Interviewer: The target is a Knr4/Smi1-like domain-containing protein from Actinomycetes: MTDSGLTAGELRDLLDRIARTHGCSVLPPTGGAVAGRGHRVPDNLREFYQLCGGAWLFRDAPYQWRVCGPDDLVPASPRLLTEAIAREIETEVPADLTNGCYVIADGGGAATDPHIVIDLHPTRAGRCYLVGWDTYGLVGEMPVVATSVLELLRWLLSTDGANPTLAPTQGDAYDQA

The starting minibinder is: GPLTFAELREILRELMQRVGEARAAARTDEDRRKVRRVFNVVDGAVATLTRDGSVAPEDLAEAERLVAELDRDLGLR

Folding the sequences together gives this model.
């Protein structure tokens, strides 16, 4: 699968469209992403951060989104799991896909907001999963919504600030891992 | 005995669903402010559960009371 699939021109066009959309904004570039040891930043995510430092989508709608800039692209498990559950996963399932996941989008602060995580494991780099405080790390509850950040932006725009659980998915992350 | 993590999660999930219904039903600025206040209390309980693995019973009871009050104020139940 082509993890970038698309040119920087398509990302630039989409970001220009976002910047013109009511309730949306694109932030200026602030640098590149840093992934942890053994993880890989896919080309289209690297290109995305060359063009912007994140974005805000649908700020006047029921489900706003903050697309994280590089400084906010952080491992997801410390945010979405208790220490006890994280240690259980490390002990029982050390290869679990949550070990490669980083927060790429959230609602801008609320614990109960939906989150999007991006998988930076080398074999899955660029896959994005819709998760929440109550579904993260659970088999069958982590739908794949995109396989690149460009596809993610298109998916987010298609939600139009509505409930993201009603939007189409590409199956569950654990069925594809 | 005390509620388990899974039981607390299910209770808070239900409370947040009811707040979402109230948000959708709110039509005035006063009602939207009421929804936001109750949302913040329930969201705080979720944050506590995620951080600590538990929620104090009095905090859970307060969240339940506020959601019930919100539902009545908006005519949902």
């Amino acid at each position: 699968m082509t993890d970038s699939g698309l040119t920087a021109g398509e990302l630039r066009d989409l970001l220009d469209r976002i910047a013109r959309t009511h309730g949306c904004s694109v932030l200026p570039p602030t640098g590149g992403a840093v992934a942890g040891r053994g993880h890989r930043v896919p080309d289209n995510l690297r290109e995305f951060y060359q063009l912007c430092g994140g974005a805000w989508l649908f700020r006047d709608a029921p489900y706003q989104w903050r697309v994280c800039g590089p400084d906010d692209l952080v491992p997801a498990s410390p945010r979405l799991l208790t220490e006890a559950i994280a240690r259980e996963i490390e002990t029982e399932v050390p290869a679990d896909l949550t070990n490669g996941c980083y927060v790429i989008a959230d609602g801008g602060g609320a614990a109960t907001d939906p989150h999007i995580v991006i998988d930076l494991h080398p074999t899955r780099a660029g896959r994005c999963y819709l998760v929440g405080w109550d579904t993260y790390g659970l088999v069958g509850e982590m739908p794949v919504v995109a396989t690149s950040v460009l596809e993610l932006l298109r998916w987010l725009l298609s939600t139009d600030g509505a409930n993201p659980t009603l939007a189409p998915t590409q199956g569950d992350a654990y069925d594809q891992a | 005995g005390p509620l388990t993590f899974a039981e607390l999660r299910e209770i808070l999930r239900e409370l947040m669903q009811r707040v979402g219904e109230a948000r959708a039903a709110a039509r005035t600025d006063e009602d939207r402010r009421k929804v936001r206040r109750v949302f913040n209390v329930v969201d705080g309980a979720v944050a506590t559960l995620t951080r600590d693995g538990s929620v104090a019973p009095e905090d859970l009871a307060e969240a339940e009371r506020l959601v019930a009050e919100l539902d009545r104020d908006l005519g949902l139940r």

All structures and binding outcomes here come from computation, not measurement.

The first candidate carries F5->T in the binder's first helix and G53->L in a loop, neither with known contacts. Is it predicted to be less sticky?

Designer: Yes, less sticky. Neither version docks reliably, so contacts cannot explain why. The starting design remains the parent, the one each candidate builds on.

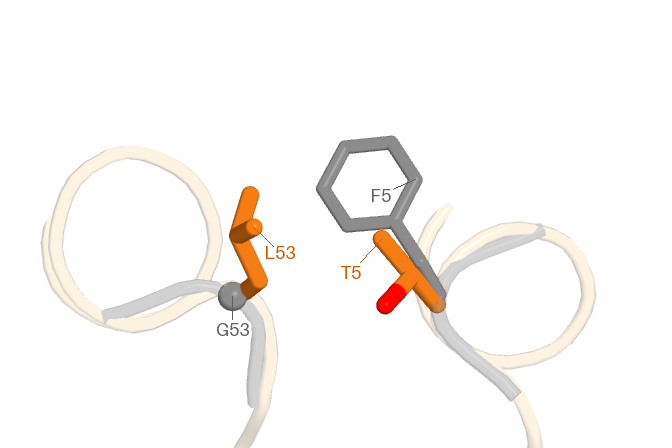
F5->T and G53->L, with old side chains gray and new ones orange; target residues, otherwise blue, are too distant to draw. Each close-up shows one of several predicted models, with close polar atoms joined by dashes; a bond that most other predictions lack is treated as absent in the text.

Interviewer: Rank R9->W in the first helix plus D43->M in the second against the parent. Which binds more strongly?

Designer: The parent, by prediction. Two charged side chains become hydrophobic, but with no trustworthy pose, their partners are unknown.

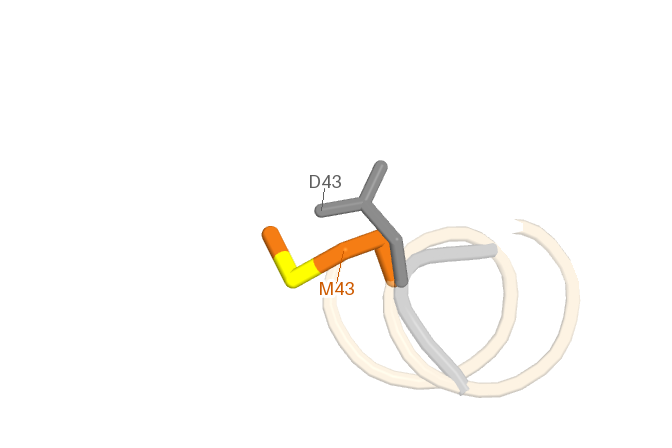
D43->M, with the old binder overlaid on the new pose and no target residue nearby.

Interviewer: Is L49->A with T50->R, both in the second helix, predicted to be an improvement?

Designer: No, a step backward. The pair trims a hydrophobic side chain and adds a long, positive one, but the docking is too uncertain to blame either.

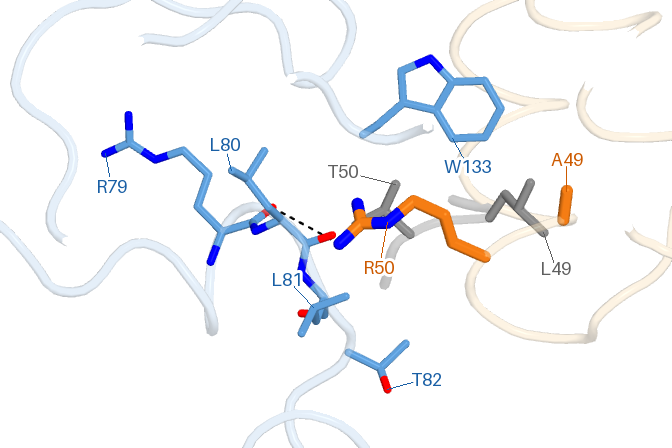
T50->R and L49->A, with target residues R79, L80, L81, T82 and W133.

Interviewer: What happens to binding when the first helix carries L12->K?

Designer: It probably deteriorates. Lysine puts a charge where leucine offers a nonpolar surface, though no dependable pose shows whether that is the cause.

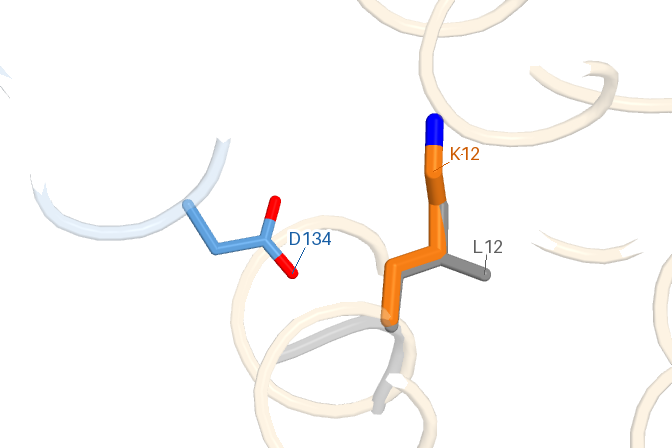
L12->K near target D134, with the old binder overlaid on the new pose.

Interviewer: Describe the shift in predicted affinity from R13->Y, one position along.

Designer: Predicted affinity falls. A neutral aromatic ring replaces a positive charge, and the binder's placement remains unresolved.

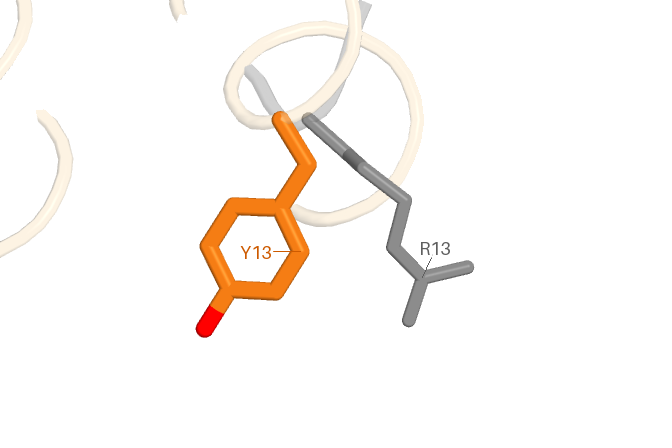
R13->Y in an overlay of the two binders, with no target residue in range.

Interviewer: What does F5->E, in the first helix, do to affinity?

Designer: It lowers the computed affinity, again without a settled pose. Both candidates that remove F5 fare worse, which suggests its ring is useful.

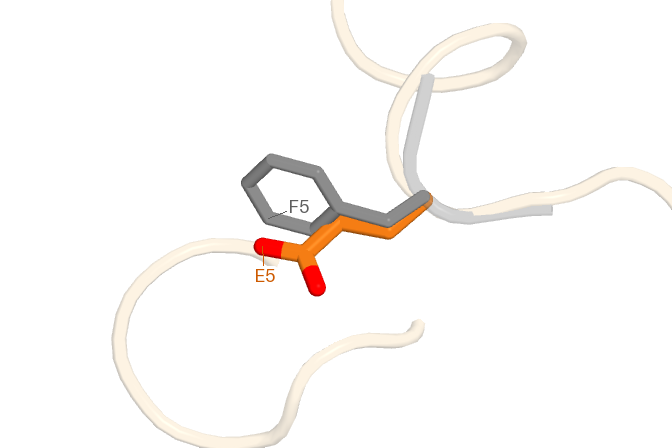
F5->E in an overlay of the two binders, with no target residue close enough to draw.

Interviewer: With R13->L and R23->H, both in the first helix, does the binder become less sticky?

Designer: Yes, it is predicted to. Two arginines go at once, and there are no reliable contacts to account for the loss.

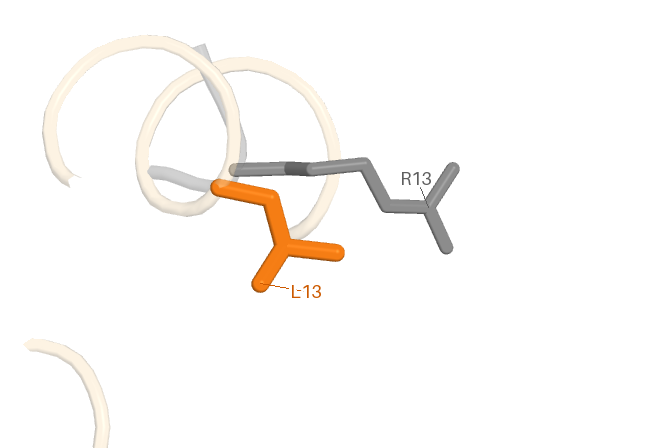
R13->L, with the old binder laid onto the new pose and no target residue nearby.

Interviewer: A6->F enlarges a first-helix residue with no established partner. Which binds more strongly, candidate or parent?

Designer: The candidate appears far stronger in the prediction and becomes the parent. There is now a credible pose, with binder F6 resting against I85 on a target helix. The ring plausibly reaches a hydrophobic surface that alanine cannot.

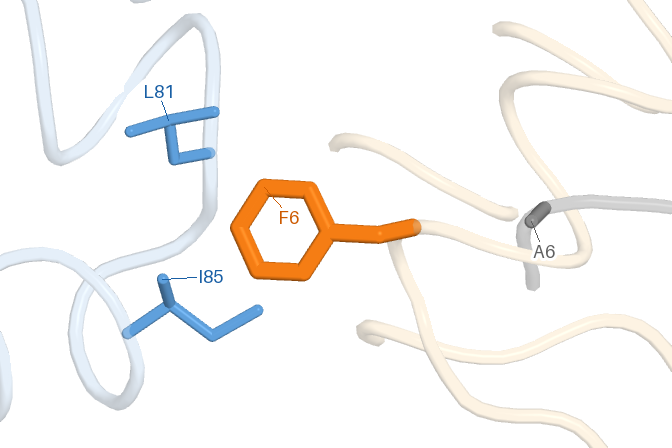
A6->F, with target residues L81 and I85.

Interviewer: In this parent's first helix, L12 lies against target W133, while R13 touches target D134 and forms salt bridges with it and E141. Is L12->V with R13->E a predicted improvement?

Designer: No, a large step backward, and the pose becomes uncertain. Glutamate probably repels the two target acids, and the shorter valine may cover the tryptophan less well. Their effects cannot be separated here.

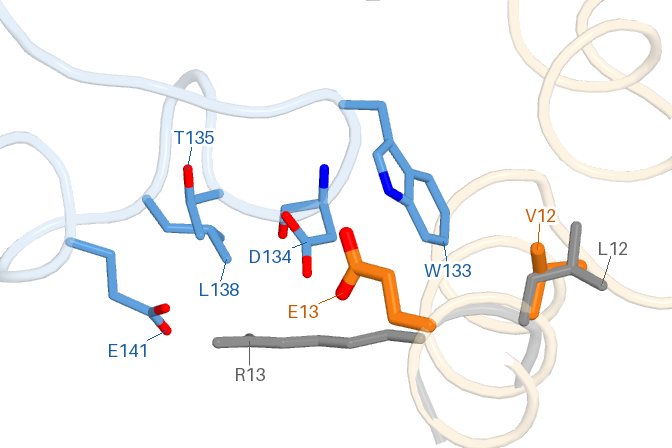
R13->E and L12->V overlaid on the parent's pose, with target residues including W133, D134 and E141.

Interviewer: Binder A24, in the first helix, has no steady target contact. D43, in the second, hydrogen-bonds to target T112, including its backbone. What happens with A24->G and D43->E?

Designer: Binding probably improves, and both changes carry forward. E43 gives up the backbone bond but still hydrogen-bonds to T112 and now packs against it, while G24 makes no lasting contact. Glutamate's extra reach may help, but it is not tested alone.

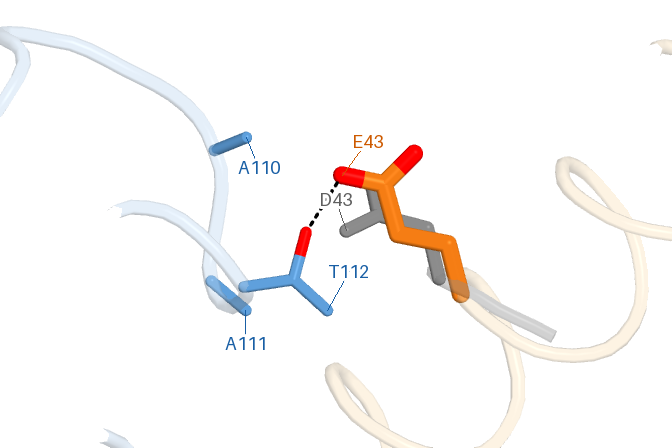
D43->E, with target residues A110, A111 and T112.

Interviewer: Describe the effect of G20->A, at a first-helix site without steady contact, plus E43->D, which shortens the side chain against target T112 again.

Designer: Predicted affinity falls. Binder A20 gains no steady contact. D43 nestles against target A110 and A111 and hydrogen-bonds to T112 and the backbones of A111 and T112. Those contacts look favorable and do not explain the drop, which could come from either change.

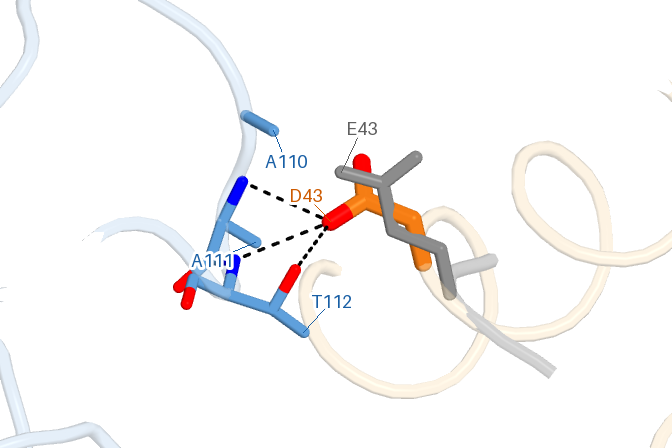
E43->D, with target residues A110, A111 and T112.

Interviewer: Binder F6 rests on target I85. What does F6->L do to affinity?

Designer: It lowers predicted affinity sharply. L6 holds no steady contact with the target. Since both alanine and leucine do far worse than phenylalanine, this position seems to need the ring's reach or broad face as well as hydrophobicity.

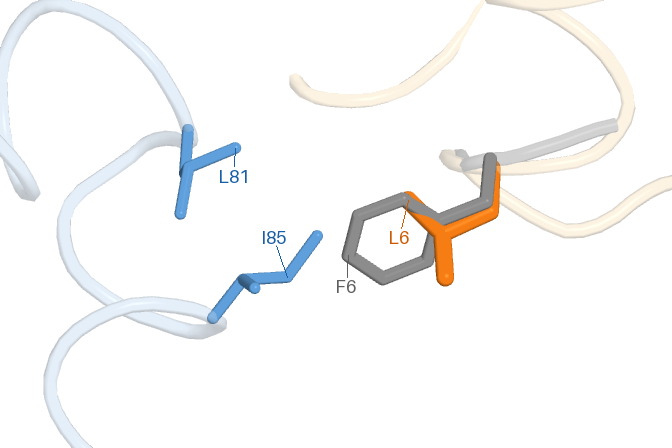
F6->L, with target residues L81 and I85.

Interviewer: Binder R9 hydrogen-bonds to the backbones of target loop residues W133 and Y136 and lies against W133 and D134. Binder R13 pairs with D134 and E141. With R9->K and R13->K, is the binder less sticky?

Designer: Yes, far less, by prediction. K9 keeps the packing but loses the backbone bonds. K13 still touches D134 but forms a salt bridge only with E141. Preserving positive charge is apparently not enough.

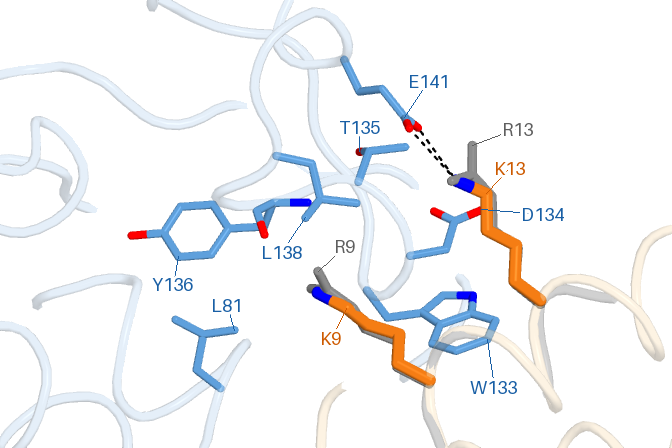
R9->K and R13->K, with target residues including W133, D134, Y136 and E141.

Interviewer: Rank R9->K alone, at that same backbone-binding position, against the parent.

Designer: The parent is predicted to bind far more strongly. K9 again touches target W133 and D134 without the backbone bonds, and binder E43 also loses its hydrogen bond to target T112. Arginine's flat guanidinium group can donate to separate backbone carbonyls at once, a geometry that lysine's amine probably cannot match here.

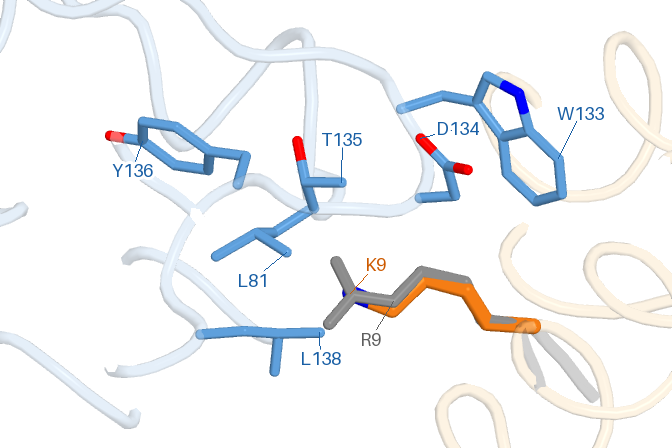
R9->K, with target residues including W133, D134 and Y136.

Interviewer: Binder R13 bridges the two target acids, and A47, in the second helix, only grazes target A111. Is R13->H with A47->T a predicted improvement?

Designer: No, roughly equal, so the parent stays. H13 touches and hydrogen-bonds to target D134, and T47 still just brushes A111. The salt bridges therefore seem dispensable, at least in this pairing, perhaps because histidine keeps a polar contact with D134.

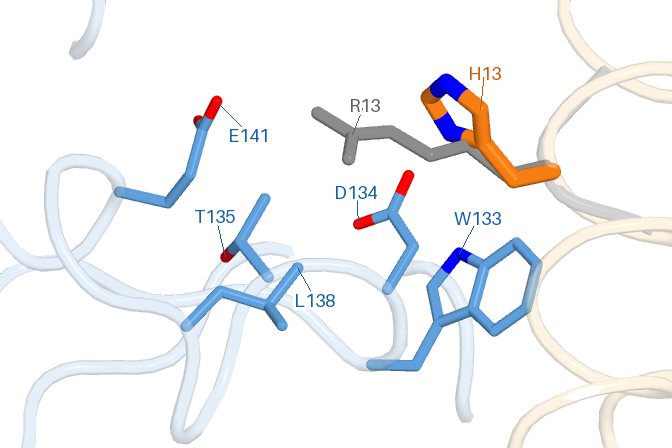
R13->H, with target residues including W133, D134 and E141.

Interviewer: What happens when R9->Q and R13->I replace the arginines that hold the target's loop backbone and acids?

Designer: Binding probably deteriorates greatly, and no reliable pose remains. Glutamine is shorter than arginine and uncharged, while isoleucine's side chain cannot hydrogen-bond to target D134. Either could contribute.

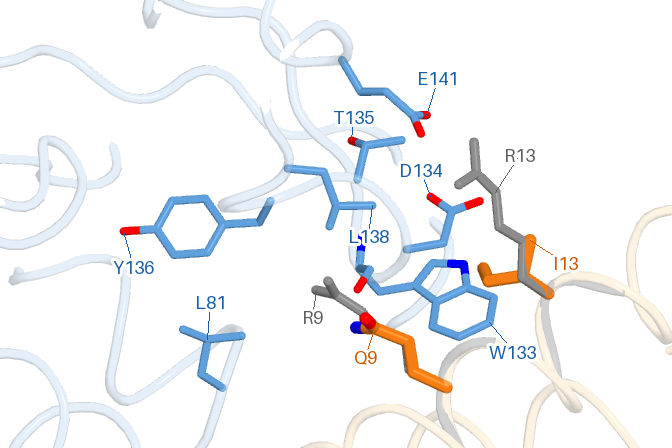
R9->Q and R13->I overlaid on the parent's pose, with target residues including W133, D134, Y136 and E141.

Interviewer: In the binder's second helix, F39 skims target T112, and T50 has only glancing contact with target R79, L80, T82, A111 and W133. Describe the effect of F39->S with T50->L.

Designer: Predicted affinity rises, making this the parent. L50 settles against target L80, S39 has no steady contact, and binder E43 loses its hydrogen bond to T112. Leucine meeting leucine is a plausible source of the gain, though neither change is isolated.

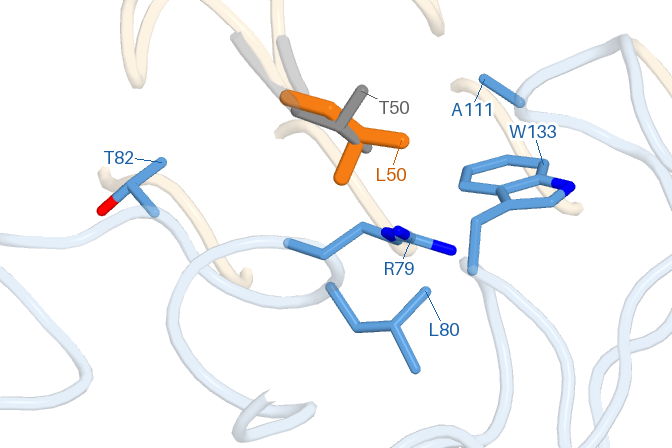
T50->L, with target residues R79, L80, T82, A111 and W133.

Interviewer: Binder R9 still bonds to the backbones of target W133 and Y136. What does R9->F do to affinity?

Designer: It lowers the computed affinity greatly and leaves the docking uncertain. Phenylalanine's ring offers bulk but no hydrogen-bond donor, which fits the idea that this site depends on arginine's bonding geometry.

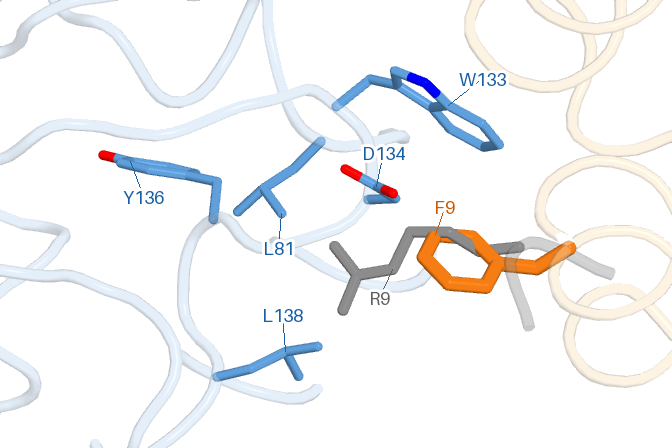
R9->F, with target residues L81, W133, D134, Y136 and L138.

Interviewer: Which design is best overall?

Designer: The one carrying A6->F, A24->G, F39->S, D43->E and T50->L. It is predicted to bind far better than the start, with a confidently modelled interface: GPLTFFELREILRELMQRVGEARGAARTDEDRRKVRRVSNVVEGAVATLLRDGSVAPEDLAEAERLVAELDRDLGLR

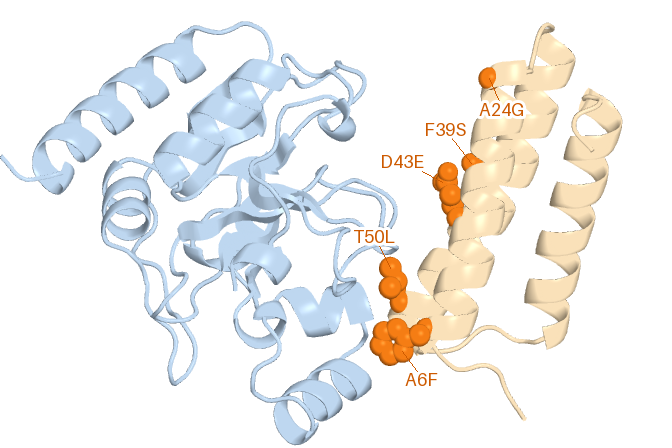
The whole final complex, with the target pale blue, the binder pale orange and side chains that differ from the start as orange spheres.

Interviewer: What does this target want from a binder?

Designer: The predictions favor hydrophobic side chains against the target's helical patch: binder F5 on L81, T82 and I85, binder F6 on I85, and binder L50 on L80. The ring at position 6 has the clearest support, since it brings a large gain alone.

At the target's loops, they favor arginine at binder position 9, bonded to the backbones of W133 and Y136. Binder L12, M16 and V46 add nonpolar packing around target W133, with V46 also meeting T112, although M16 and V46 are never varied. Position 13 seems to suit a polar partner for target D134, either arginine or possibly histidine. Glutamate is preferred at 43, but only paired changes support it, and its hydrogen bond is absent from the final design.

The predictions argue against shrinking F6, putting a charge at binder position 5 or 12, making position 13 acidic or hydrophobic, and replacing R9, even with lysine.